The target is a Clostridium protein containing a BppU N-terminal domain, and the sequence used here may be just one domain of it. Its binding site is a stretch of strands rich in aromatic and aliphatic side chains, bordered by acidic loops and a short helix.

Target sequence: MLEEYKYEIVNNNQNYNILKITITNNTVCDYVTINIYDLTDGESILVFQNQYYITPCSTKVIFFPLVINNYDDYRIIENFQVTYAAQSPCTQVSTMILYDAQLNDF

The starting design is a helical minibinder of 82 residues: NPQEAAIARLRAEFRRDLEVLGATERSQALIMRSFDNFVEIARDEDGAELAGYVSDWLMGFRLVVIARTDDPDIRAYFERAQ

Structure prediction before any mutation:
């Protein structure tokens, strides 16, 4: 049985280049499907889908790029949505956008 | 050192991807510095998983290109890379 939980993250004028997704479950093993949609042009375009196996009391981390080619200004996905589907209600999924200081030093 | 050898291969693959996409020399330099910073962030998170983190990141990059490109030759190149 597949349940889908929906997160919406809108990039509010910040130039971060890395999405960090953290998956935890403190009680049971689970299979978690992560989906990432690009919302930049007002359309929902699926750009990433993968399934991860997690074990109890562990943390699974996924790094996803917000960078595309054609870059003089470092901006690629300004609005995006992360959704997930898990079998266990105890599975927690969180997101963080990481700042890339190297790009801003110029 | 299998992790570091894997990272070196992935780095070379990513740089080649940028060349295929037509990135200027300046853009390649900036983007590759950002990639190297990401590798250090991923190493600090869990060095034992480093090659997996970087591989997943590169897969994500290639999937975004496939989803957004209008150029069938670019799409075909990146689909084969997967």

All structures and binding effects here are computed, and none has been measured. Every edit is made on the binder, and each round is compared with the current lead, initially the starting design.

What do R33→E and N37→R, both in helix 2, do to the starting design? The predicted effect is negative. R33 lies against target F106, and N37 hydrogen-bonds to target D100. Both replacements meet target Y16 in a shifted pose. R37 forms a salt bridge with D100, but binder S34 loses its hydrogen bond there, so the new charge pair may not make up for the rearrangement.

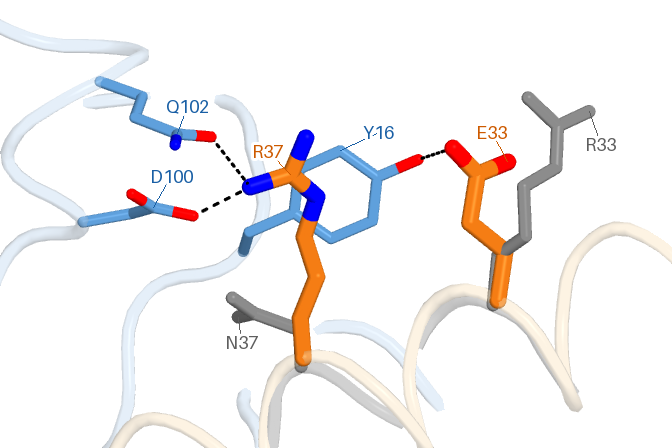
N37→R and R33→E near target Y16, D100 and Q102, with the old binder overlaid on the new pose, old side chains gray, new ones orange and target residues blue. Dashes in these pictures mark polar contacts in a single prediction; the text counts only contacts that most of the models share.

How does the design fare with F38→V in helix 2 and R68→E in helix 3? It is expected to be a far weaker binder, and it cannot be placed reliably on the target. In the current lead, F38 rests on target I18 and F63, while R68 pairs with target D38 and D41. Valine may underfill the first patch and glutamate is probably repelled by the second, but their effects cannot be separated.

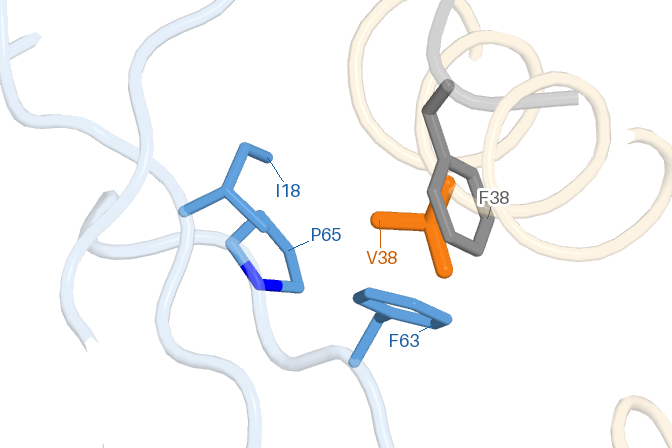
F38→V beside target I18, F63 and P65.

What follows from S34→N and E45→Q in helix 2? The predicted effect is strongly negative. Position 34 trades its hydrogen bond with target D100 for contact with V67, and the salt bridge from E45 to target K20 becomes a hydrogen bond. The binder shifts, and its M59 and L63 leave target F48. These polar links may help hold the more distant hydrophobic contacts in register.

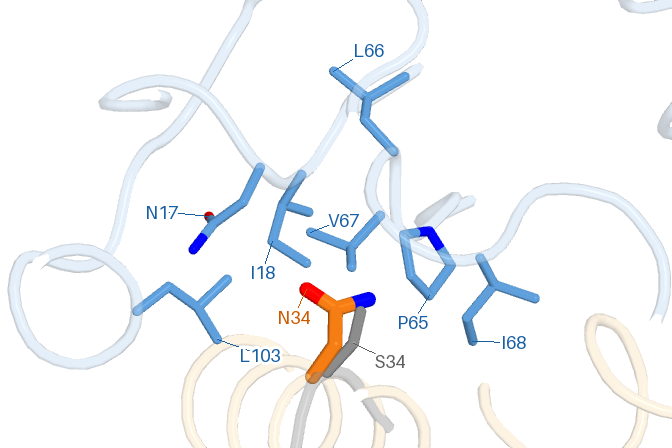
S34→N near target V67 and L103, with the old binder overlaid on the new pose.

What happens with two leucines, F38→L and, in helix 3, F61→L? The result is expected to be a weaker binder. L38 keeps target F63 but exchanges I18 for P65, while position 61 only grazes the target in either form. The pose moves, separating binder S34 from target D100 and binder W57 from target F63. Altered packing within the binder could contribute.

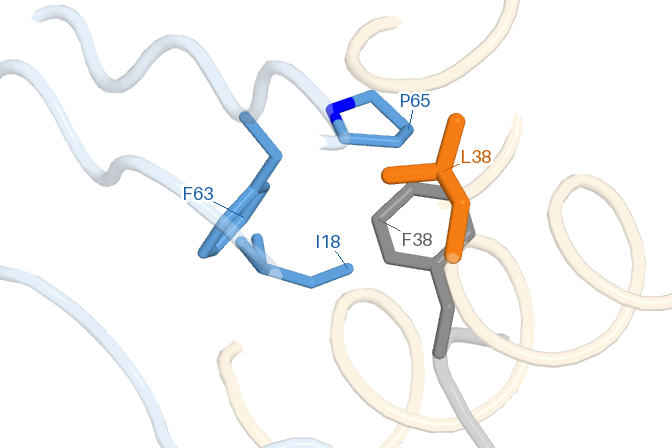
F38→L with target I18, F63 and P65.

What is the effect of I31→S in helix 2 together with R68→Y? The predicted effect is positive, and this variant becomes the current lead. Y68 gives up arginine's salt bridges but hydrogen-bonds to target D38 and lays its ring against target I45, V47 and I68. Tyrosine seems to suit a hydrophobic patch with an acidic edge. Position 31 makes only faint contact before and after, though a contribution from serine cannot be excluded.

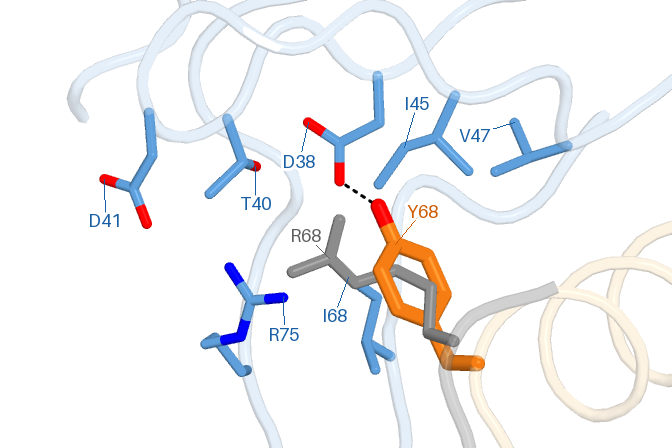
R68→Y among target D38, I45, V47 and I68.

How does this new lead respond to N37→T and, in helix 3, W57→L? It is expected to become a much weaker binder, with no dependable bound arrangement. N37 had hydrogen-bonded to target D100, and W57 had covered target F63 and P65. Threonine may be too short for that bond, and leucine offers less surface than an indole ring.

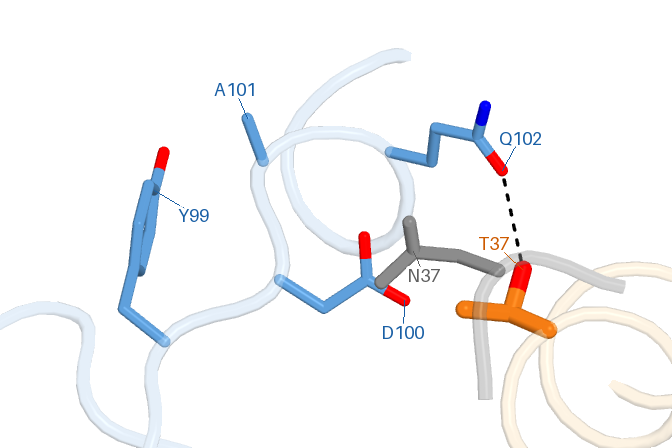
N37→T near target D100 and Q102.

What comes of A23→R in the loop before helix 2, paired with R26→K in that helix? Predicted binding is about unchanged, so neither edit is kept. Where alanine only brushed target Y71, arginine hydrogen-bonds to target N69 and the Y71 backbone. K26 touches target F106 as R26 did. The added bonds may only repay the cost of ordering and desolvating a flexible side chain.

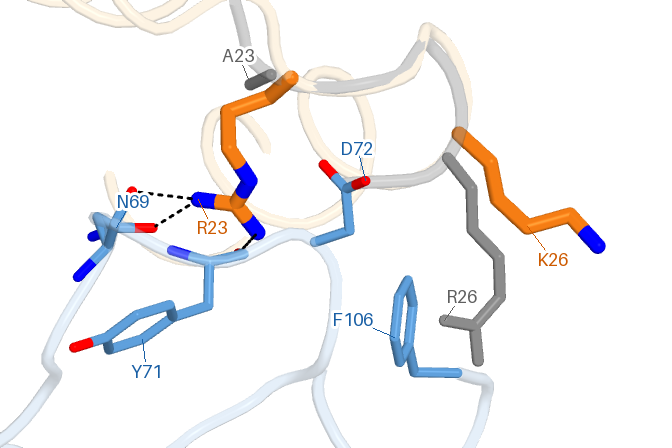
A23→R and R26→K with target N69, Y71 and F106.

Where do S34→Y and the helix 3 edit D56→I leave the design? The predicted effect is strongly negative, and no trustworthy pose emerges. In the current lead, S34 hydrogen-bonds to target Y74 and D100, in a space probably too tight for a ring. D56 only skirts the target strand from K60 to F63, but its replacement may also matter.

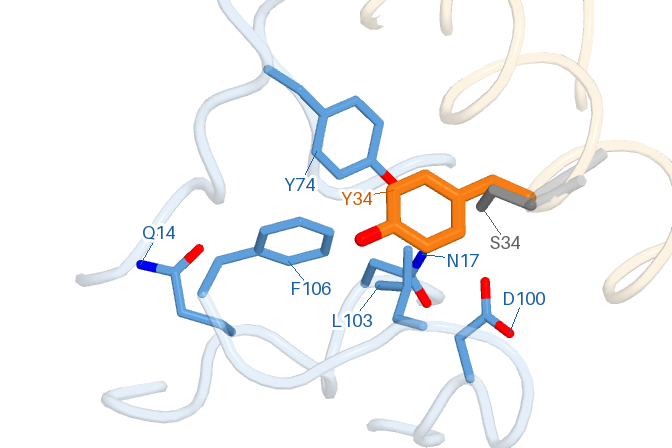
S34→Y near target Y74, D100 and L103, with the variant overlaid on the earlier pose.

What if S34→L is combined with N37→R? This is expected to be a far weaker binder. L34 touches target L103 but cannot make serine's hydrogen bonds to Y74 and D100. R37 again forms a salt bridge with target D100, without rescuing the design. Asparagine, tyrosine and leucine at position 34 all accompany large losses, suggesting a need for a small polar residue, although each comes with a second edit.

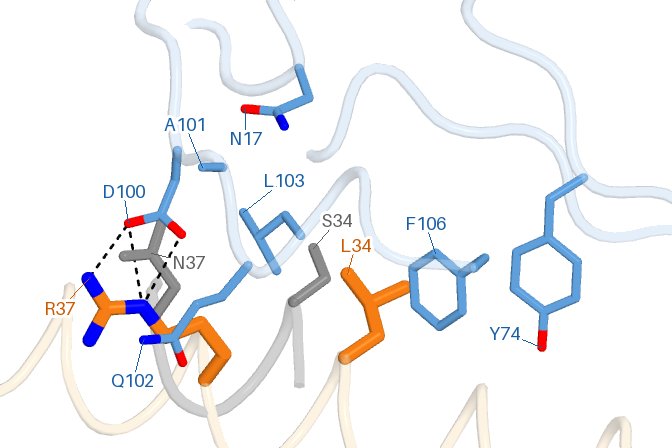
S34→L and N37→R beside target Y74, D100, Q102 and L103.

How do two glutamates, A23→E and R33→E, affect the current lead? Their predicted effect is negative. A23 had lightly touched target Y71 and R33 had leaned on target Q102, whereas neither glutamate finds a lasting partner. The pose shifts, and binder T24 and L30 lose target D72 and F106, respectively. Repulsion from this acidic side of the target is a plausible cause, consistent with the earlier round containing R33→E.

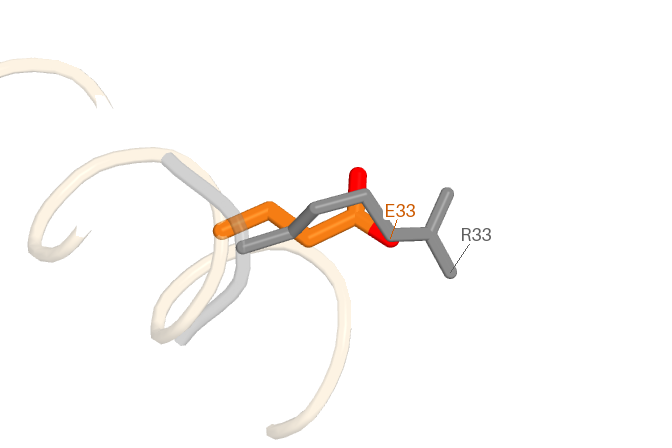
R33→E with the old binder overlaid on the new pose and no target residue near enough to draw.

What results from F38→I alongside V64→L in helix 3? The predicted effect is roughly neutral, and the current lead stays. I38 preserves the contacts with target I18 and F63. L64 keeps target F64 and I68 and also reaches V47, P65 and I77. Position 38 apparently need not be aromatic, though a gain at one position could be masking a loss at the other.

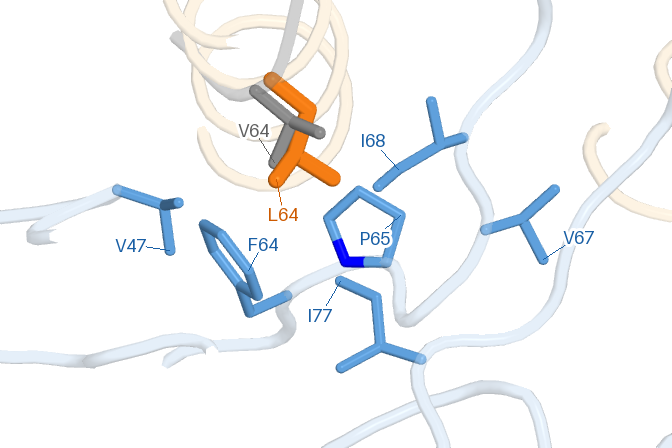
V64→L among target V47, F64, P65, I68 and I77.

How does the loop edit T24→R work out with W57→V? The variant is expected to be a much weaker binder. R24 turns a simple contact with target D72 into a salt bridge, and V57 still meets target F63 and P65 while adding F106. These contacts do not explain the drop. Since both rounds that shrink W57 go badly, its broad ring may be what matters.

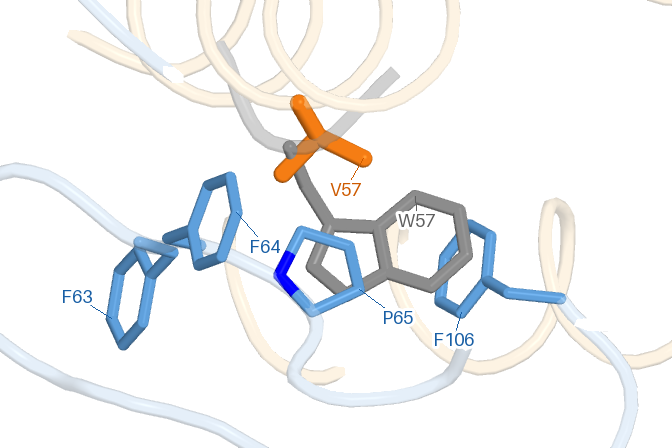
W57→V with target F63, P65 and F106.

What do L21→R in helix 1 and N37→I bring? The predicted effect is negative. L21 hardly reaches the target, whereas R21 hydrogen-bonds to the backbone of target N69 and touches N70. I37, however, loses asparagine's hold on target D100 and Q102. A nonpolar side chain cannot bond to that aspartate, and this loss may outweigh the new contacts.

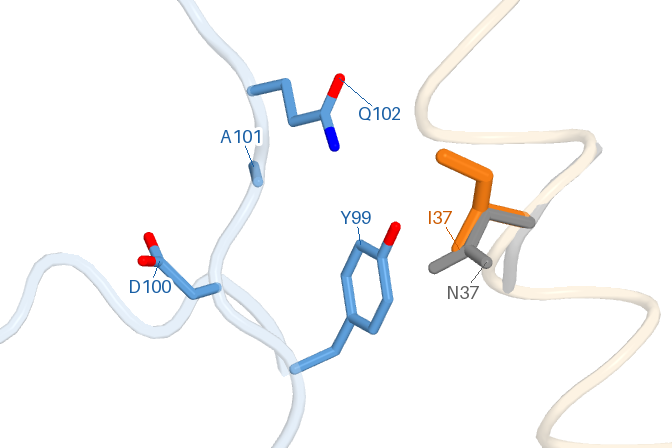
N37→I near target D100 and Q102.

How does the design fare with S27→N in helix 2 and L63→Q in helix 3? It is expected to be a stronger binder, and both edits pass into the current lead. S27 had only glancing contacts, but N27 hydrogen-bonds to target N69 and the N70 backbone. Q63 retains leucine's contact with target F48 and adds a hydrogen bond to the Q49 backbone. Both amides appear to reach polar partners at little cost in packing, and either or both could account for the gain.

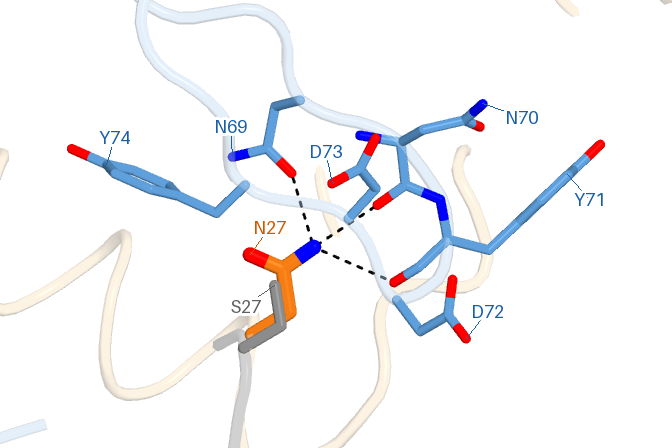
S27→N beside target N69, N70 and Y71.

What happens with G60→I and the reversal Q63→L, both in helix 3? The predicted effect is strongly negative. I60 presses against target F48, F64 and P65, which glycine scarcely contacted, and L63 forfeits the bond to target Q49. Binder M59 also loses target F48 and N50. The reversal may cost something, but earlier leads carried L63, so isoleucine is suspected of wedging the helix away from the strands.

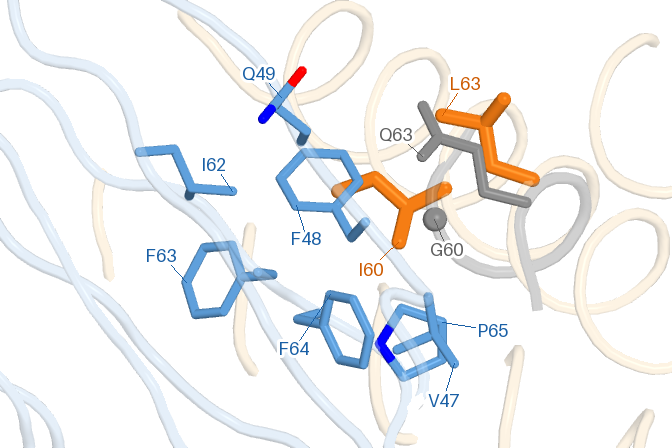
G60→I and Q63→L with target F48, Q49, F64 and P65.

What is the outcome of L30→K and S31→G in helix 2? This variant is expected to be a weaker binder. L30 nestles among target Y74, L103 and F106, of which lysine keeps only L103. Glycine removes the hydrogen bond that S31 now makes to target N69, and binder N27 loses its bond there too. A charge probably suits this hydrophobic cluster poorly, and glycine may loosen the helix.

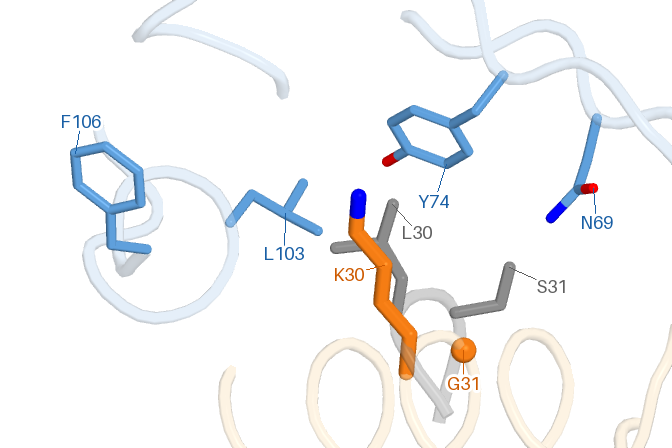
L30→K and S31→G near target N69, Y74, L103 and F106.

The best design overall carries I31→S and R68→Y together with S27→N and L63→Q. It is expected to be a far stronger binder than the starting design, and its interface is modelled with confidence.

Final sequence: NPQEAAIARLRAEFRRDLEVLGATERNQALSMRSFDNFVEIARDEDGAELAGYVSDWLMGFRQVVIAYTDDPDIRAYFERAQ

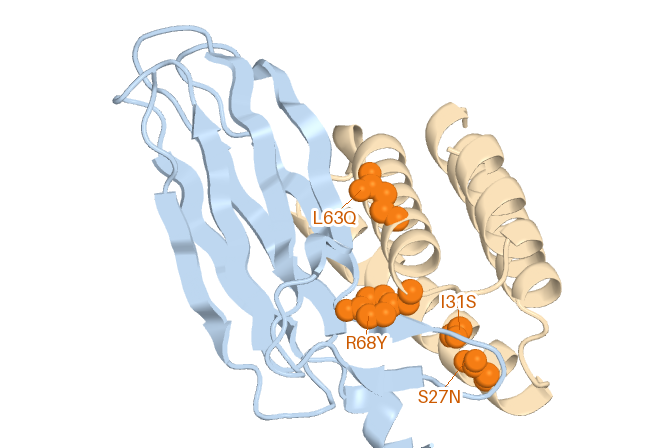
The final complex, with the target pale blue, the binder pale orange and side chains that differ from the start as orange spheres.

For this target, the predictions favor a hydrophobic center with well-placed polar groups around it, though paired edits make each assignment an inference. At the center, binder W57, Y53 and a sizeable nonpolar residue at 38, phenylalanine or perhaps isoleucine, gather around target F63. Binder V64 meets target F64 and I68, and binder L30 fills the cluster of target Y74, L103 and F106. Tyrosine at binder position 68 serves both target D38 and the nonpolar patch beside it.

Around that center, the favored binder side chains mostly make neutral hydrogen bonds: N27 and S31 to target N69, a small S34 to target Y74, N37 to target D100, and Q63 to the backbone of target Q49. Binder E45 adds a salt bridge to target K20. On the binder, the predictions disfavor bulk at 34 or 60, a smaller residue at 57, replacement of N37, lysine at 30, and glutamate at 33 or 68. They also give little reason to accept a new salt bridge at the expense of an existing close fit.